The target was a ubiquitin-like domain-containing protein from Pristionchus, with this sequence: MDQLQSSDGVTVKLVLVCGKSASFLFPSTSTAGEITEAVHVDWPSEWEDEKVENSSMLKLIYHGRFLHGSVSLQTLGFEAGSATAMHLVTRESLPQPDSKEKQSNRKQRRCCNCCSLS

The starting design was a 72-residue minibinder: SDDDDDLDDGTVKAIIVKLIKIVIEKIENGESIIEPVRKLKKIKEKHPGSKAVKMNKDLIDMYIEAAEEEES

Co-folded model of the target and the binder:
Amino acid sequence: MDQLQSSDGVTVKLVLVCGKSASFLFPSTSTAGEITEAVHVDWPSEWEDEKVENSSMLKLIYHGRFLHGSVSLQTLGFEAGSATAMHLVTRESLPQPDSKEKQSNRKQRRCCNCCSLS
Amino acid sequence: SDDDDDLDDGTVKAIIVKLIKIVIEKIENGESIIEPVRKLKKIKEKHPGSKAVKMNKDLIDMYIEAAEEEES
Repeated sequence: MDQLQSSDGVTVKLVLVCGKSASFLFPSTSTAGEITEAVHVDWPSEWEDEKVENSSMLKLIYHGRFLHGSVSLQTLGFEAGSATAMHLVTRESLPQPDSKEKQSNRKQRRCCNCCSLS
Repeated sequence: SDDDDDLDDGTVKAIIVKLIKIVIEKIENGESIIEPVRKLKKIKEKHPGSKAVKMNKDLIDMYIEAAEEEES
């Protein structure tokens, strides 16, 4: 009954820091954004300490680069029956230097009027 | 011998986590990961029996491979 067996999709092993990992099966048409959202929805209970508030706090790293949310497994060259491993980065493991530039300058201690000179 | 070669597992874990955060920062900024990954490789070589190294082996090995591809 399962429409997607391991021979019909890509097995993606998501590895977190300190030995946490789990494998998931996705169609080769799945994108990085779809993968992070799906994992967030069905978050493994073994990863409770790493749980984030929403899927936008999850990123995938493959071959030393972040995957843009629109990049599919197919675009990376994976076909049905393939298996791969990626680093799943959570907000807790990311220092947050640039991940959300929406609130740039949110009072990082007032730099231009610095020292509250005014 | 000095204590820096016989670090306890909690210290080794903290170093690995710190280095992985540096790697992530380098990737985010489009910078080379060779230097922090070389340090991860040294920790793996100095502390092969460490629980922290064994638990992070998959991540460490992934980044070693990525850095080697960057070098070549």

The site comprised target strand residues, including K13, V15, G19, I61, A85, H87 and V89, and loop residues, including V17, C18 and the stretch from Y62 to F66. The binder faced it with helices 1 and 3. All structures and binding effects described here were computed, not measured.

Each round made substitutions in the baseline, the best binder up to that point. They were carried forward only if the variant became the new baseline.

## Round 1: D4Y, D6G, S72Q

Binder D4, D6 and S72 lay in loops near the chain ends, without steady target contacts. When binding was modelled, the variant bound more strongly than the starting design, and it became the baseline.

The new residues made no steady contacts either, so the interface offered no explanation.

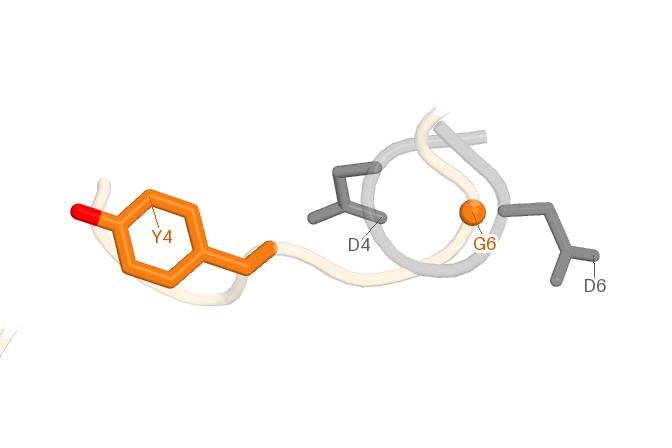
D4Y and D6G are overlaid with old side chains in gray and new ones in orange; target residues, blue in the close-ups, are too distant to appear here. These views use one predicted model apiece and draw its polar contacts as dashes; some don't hold up in repeat predictions, and the text doesn't count them.

## Round 2: K13E, L59M, M62Y

In helix 3, binder L59 packed against target V15, V17 and H87, and M62 against target A85 and M86. The binder's K13, in helix 1, had no steady partner in this baseline. Following these substitutions, the binder was predicted to bind far more weakly.

It could not be placed reliably on the target. Reshaping two neighboring hydrophobic side chains may have spoiled the fit, though the charge reversal could also have contributed.

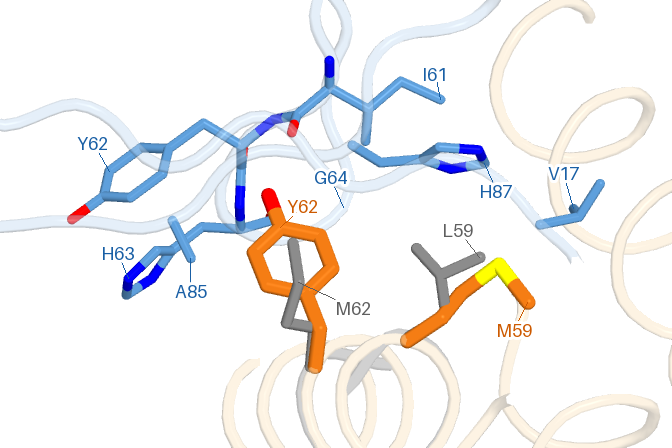
M62Y and L59M are laid onto the baseline pose, near target V17, I61, Y62, A85 and H87.

## Round 3: A66T, E69S

Both helix 3 positions met target H63, A66 by packing and E69 through a hydrogen bond. The variant probably bound less strongly, according to the prediction.

T66 still rested against the histidine, but S69 lost contact. Serine was presumably too short to replace the glutamate's bond.

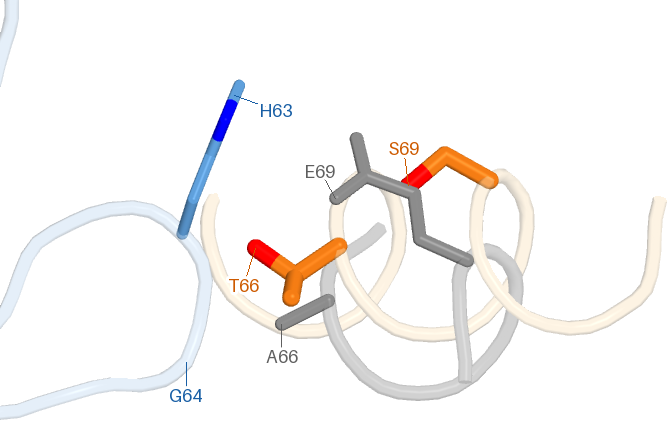
A66T and E69S are shown with target H63 and G64.

## Round 4: K21R, D58N, E69M

Binder D58, in helix 3, formed a salt bridge with target K13 and packed on target V15. E69 bonded to target H63, while K21 in helix 1 had no steady contact. With these three substitutions, predicted binding suffered.

R21 found no partner, N58 only grazed target K13 and V15, and M69 touched H63 without a hydrogen bond. Losing two polar interactions was the likely cost.

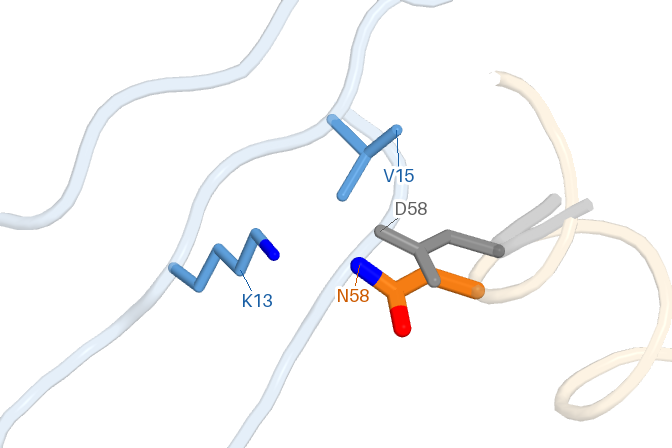
D58N is shown with target K13 and V15.

## Round 5: V17A, I27F, Y63A

In helix 1, the binder's V17 brushed target C18, and I27 nestled against target I61, G64, R65 and F66. In helix 3, Y63 packed on target I61 and H87 and hydrogen-bonded to the latter. The computed outcome was a loss of binding.

The pose changed. A17 met the target's V17, F27 kept only F66, and A63 had no steady contact. A bulky ring at 27 and the removal of one at 63 could each have unseated the binder.

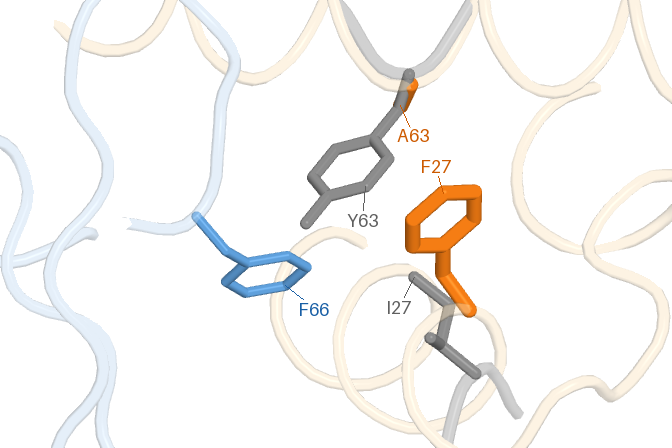
I27F and Y63A are shown near target F66, with the baseline laid onto the variant's pose.

## Round 6: E28K, Y63R

Binder E28, in helix 1, lay against target F66 and formed a salt bridge with target R91. Y63 engaged target I61 and H87. In the modelling, this variant bound much less strongly than the baseline.

No dependable pose emerged. Lysine would have faced a like charge in R91, and arginine may have been a poor substitute for an aromatic ring beside I61.

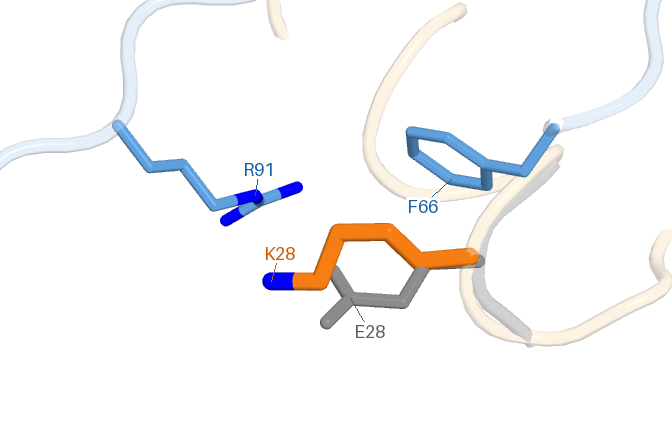
E28K is laid onto the baseline pose beside target F66 and R91.

## Round 7: H47N, N56Y

Binder N56, in helix 3, hydrogen-bonded to the backbone of target C18, while H47 sat in a loop without steady contacts. Following these substitutions, the binder was expected to bind more strongly, and both entered the baseline.

Y56 packed along target V17, C18 and G19 and hydrogen-bonded to the backbone of all three. N47 still had no partner, making the tyrosine the likelier contributor: it offered both a broad ring and a polar hydroxyl.

Other contacts shifted too. Binder K21 took over from I20 against target V17, M62 traded target A85 and M86 for Y62, and Y63 reached target G64.

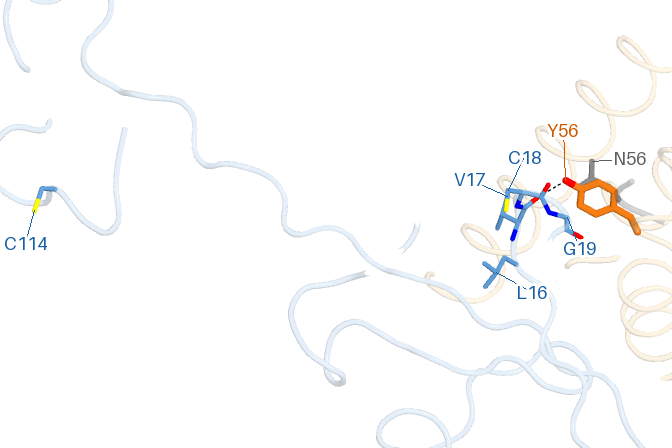
N56Y is shown with target L16, V17, C18 and G19.

## Round 8: Y56L, E65A

Binder Y56 lay along target V17 to G19, and E65, also in helix 3, barely reached target H63. The modelled variant probably bound less strongly.

L56 touched only G19, and A65 had no steady contact. Leucine cannot hydrogen-bond through its side chain and covered less of the target, which plausibly explained the loss.

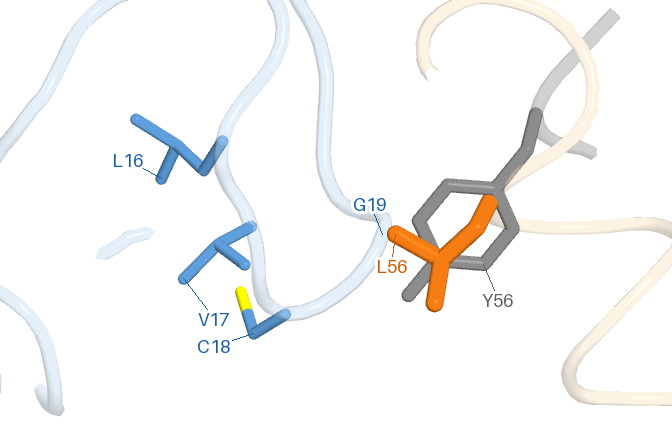
Y56L is shown with target L16 through G19.

## Round 9: E28I, Y56F, D58L

Binder E28 and D58 formed salt bridges with target R91 and K13, respectively, and Y56 bonded to the target backbone. With all three replaced, computed binding suffered greatly.

I28 packed on target F66, F56 on C18 and G19, and L58 on K13, V15 and A85. Both salt bridges and the backbone bonds were gone, however, suggesting that hydrophobic contact could not make up for them.

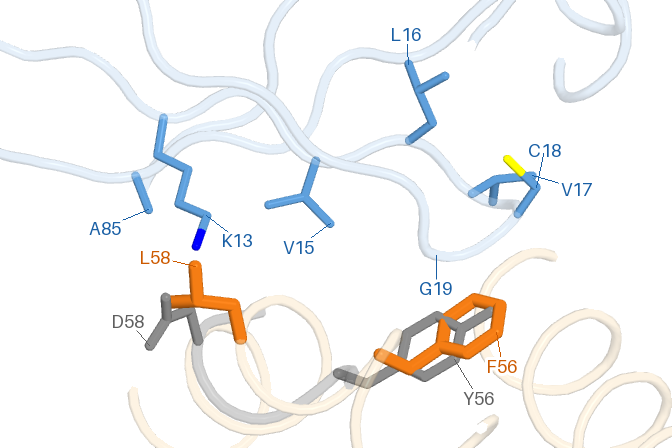
Y56F and D58L are shown with target K13, V15 through G19, and A85.

## Round 10: Y56N, E65A, E69A

Binder Y56 gripped target V17 to G19, while E65 grazed target H63 and E69 bonded to it. The predicted outcome was a loss of binding.

The restored asparagine only skimmed its three target neighbors, and neither alanine held a contact. Weakened attachments at both ends of helix 3 were the probable cause.

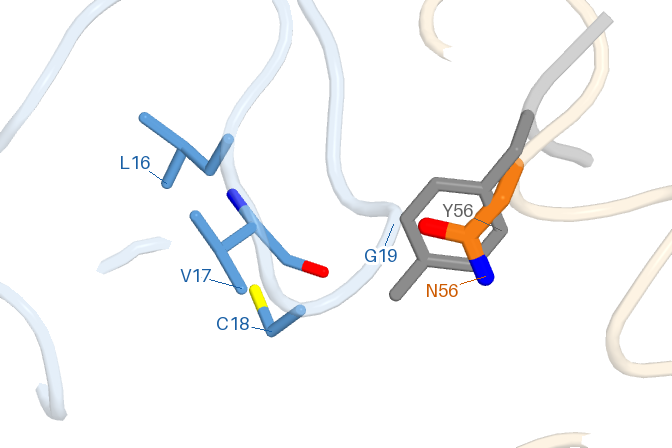
Y56N is shown with target L16 through G19.

## Round 11: L59F, E69M

Binder L59 now rested on target V15 and H87, and E69 bonded to target H63. When its binding was modelled, the variant bound far less strongly than the baseline.

F59 touched target V15, V17 and H87, while M69 packed on H63 without bonding. Binder K21, I24 and M55 each lost a contact, though others appeared elsewhere. The larger ring may have disturbed the seating of both helices.

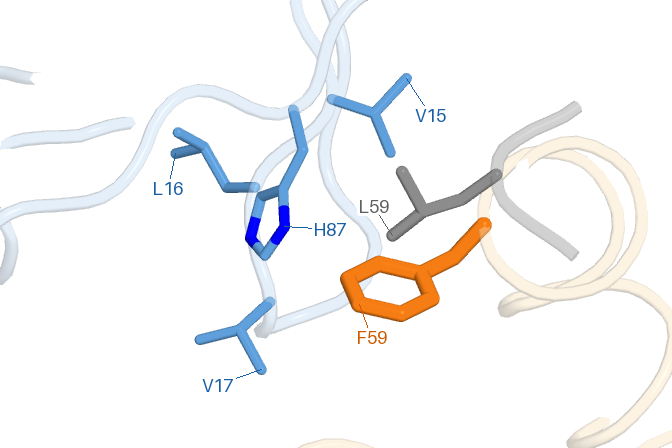
L59F is shown with target V15, L16, V17 and H87.

## Round 12: Y56I, L59W

Binder Y56 and L59 sat about one helical turn apart, the first on target V17 to G19 and the second on target V15 and H87. Following these substitutions, the binder was predicted to bind much more weakly.

Its position on the target was uncertain. Isoleucine lacked the tyrosine's hydroxyl, and tryptophan was probably too large for the leucine's space.

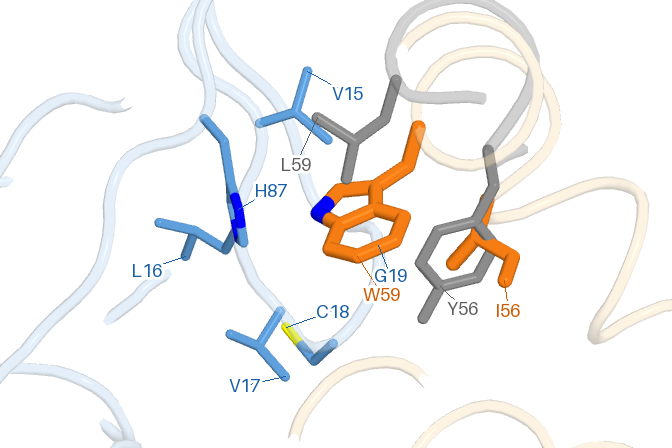
Y56I and L59W are shown with target V15 through G19 and H87.

## Round 13: I20N, I27L

In helix 1, binder I20 lightly touched target V17 and H87, while I27 fitted against target I61 and G64 to F66. The prediction was that this variant probably bound far less strongly.

No reliable pose was found. Asparagine put a polar group at a hydrophobic position and favors helices poorly, while leucine's different branching may have mattered at 27.

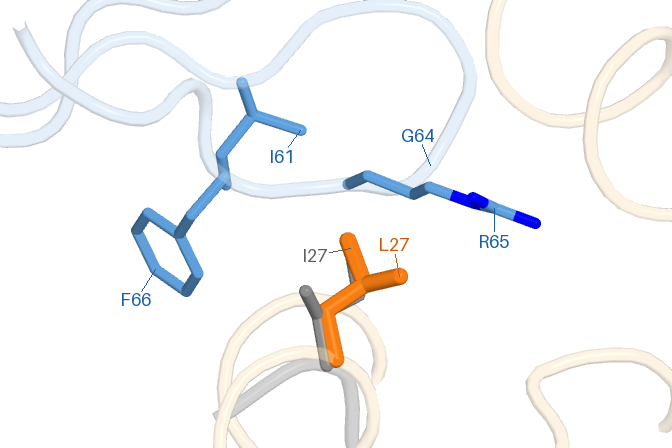
I27L is laid onto the baseline pose with target I61, G64, R65 and F66.

## Round 14: I27L, Y56V

Binder I27 contacted target I61 and G64 to F66, and Y56 covered target V17 to G19. With this pair of substitutions, modelled binding suffered badly.

L27 kept target I61, G64 and F66 but lost R65. V56 touched only target V17 and made no backbone bonds. Either change could have contributed, although the recurring loss with I27L hinted that shape mattered there.

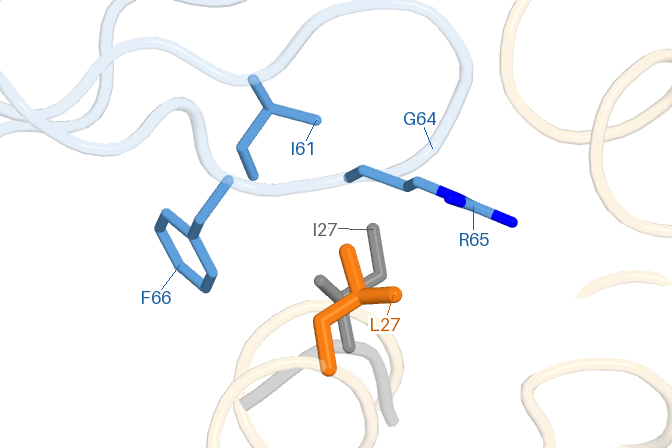
I27L is shown with target I61, G64, R65 and F66.

## Round 15: Y56W, E69G

Binder Y56 hydrogen-bonded to the backbone of target V17, C18 and G19, and E69 to target H63. The expected outcome was a loss of binding.

W56 covered the same three residues but bonded only to V17, and G69 lost contact. Tryptophan seemed a partial mimic of tyrosine, but its effect could not be separated from that of glycine, which also tends to destabilize helices.

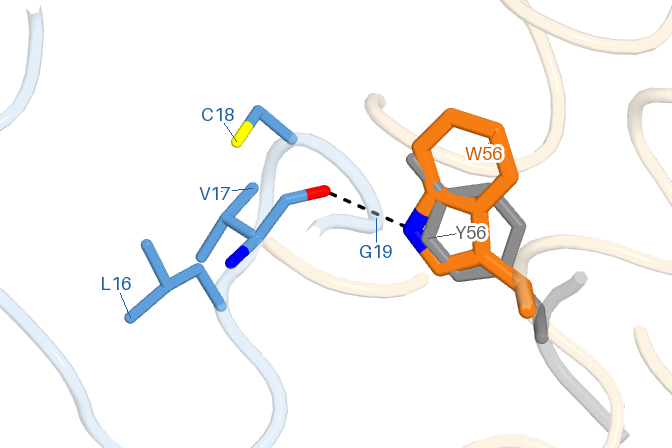
Y56W is shown with target L16 through G19.

## Round 16: Y56F, L59F, M62L

Along helix 3, binder Y56 met target V17 to G19, L59 met V15 and H87, and M62 met Y62 and H63. In the computed comparison, the variant bound much less strongly than the baseline.

F56 packed on target C18 and G19 without hydrogen bonds, F59 kept the leucine's partners, and L62 shifted to target A85 and M86. The missing hydroxyl and the extra bulk at 59 were plausible causes.

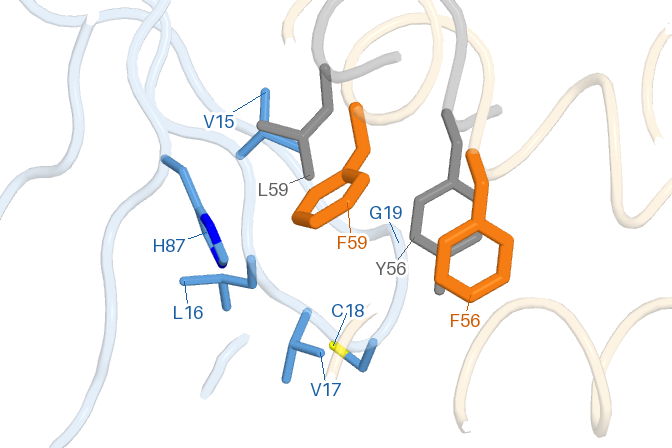
Y56F and L59F are shown with target V15 through G19 and H87.

## Round 17: V17Y, K57E

The binder's V17, in helix 1, only grazed the target's V17, and K57 in helix 3 had no steady contact. Following these substitutions, the binder was predicted to bind more strongly, and it became the baseline.

Y17 packed against target V17 and C18, whereas E57 found no partner. The longer aromatic side chain probably bridged a gap that valine had left, though the two substitutions were not tried separately.

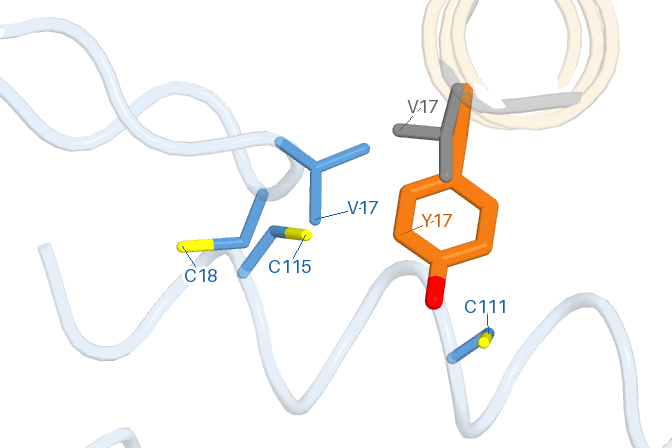
V17Y is shown with target V17, C18, C111 and C115, with the previous baseline laid onto the variant's pose.

## Round 18: I22R, K26R

Binder I22 and K26 lay in helix 1 without steady target contacts. By prediction, the variant probably bound about as strongly as the baseline, which stayed in place.

Neither arginine engaged the target, consistent with positions outside the interface.

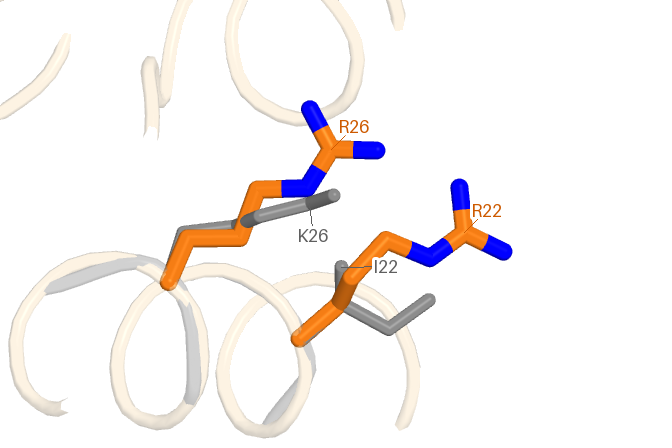
I22R and K26R are overlaid, with no target residue close enough to be drawn.

## The resulting design

The best design came from round 17 and carried D4Y, D6G, V17Y, H47N, N56Y, K57E and S72Q. It was predicted to bind far more strongly than the starting design, with a confidently modelled interface.

Its sequence was: SDDYDGLDDGTVKAIIYKLIKIVIEKIENGESIIEPVRKLKKIKEKNPGSKAVKMYEDLIDMYIEAAEEEEQ

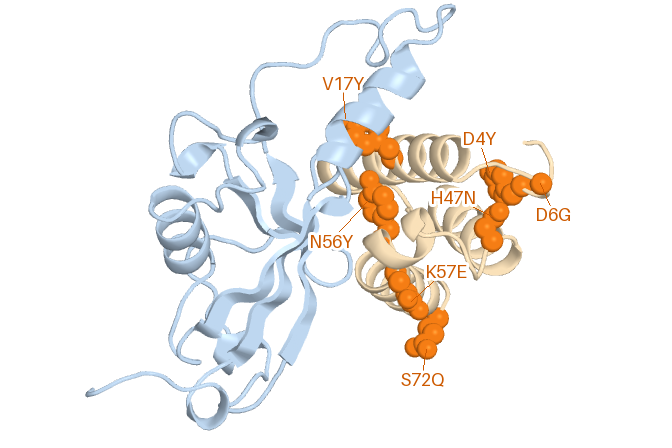
The final complex shows the target in pale blue, the binder in pale orange and the substituted side chains as orange spheres.

## What this target wants from a binder

The predictions favored tyrosines at binder positions 17 and 56, both packed against the target loop at V17 and C18. At 56, tyrosine also bonded to the target backbone, and no variant that replaced it did as well.

They favored keeping the hydrophobic fit: I27 against target I61 and G64 to F66, L59 on target V15 and H87, and Y63 on target I61 with a hydrogen bond to H87. Binder I20, K21, I24, M55, M62 and A66 supplied further packing. Three acidic binder residues completed the interface, with E28 paired to target R91, D58 to target K13 and E69 to target H63.

The changes to avoid, by these predictions, were replacing those acids with neutral or positive side chains, enlarging L59, reshaping I27 and removing the ring at 63. Because every round combined substitutions, each of these single-position preferences remained an inference.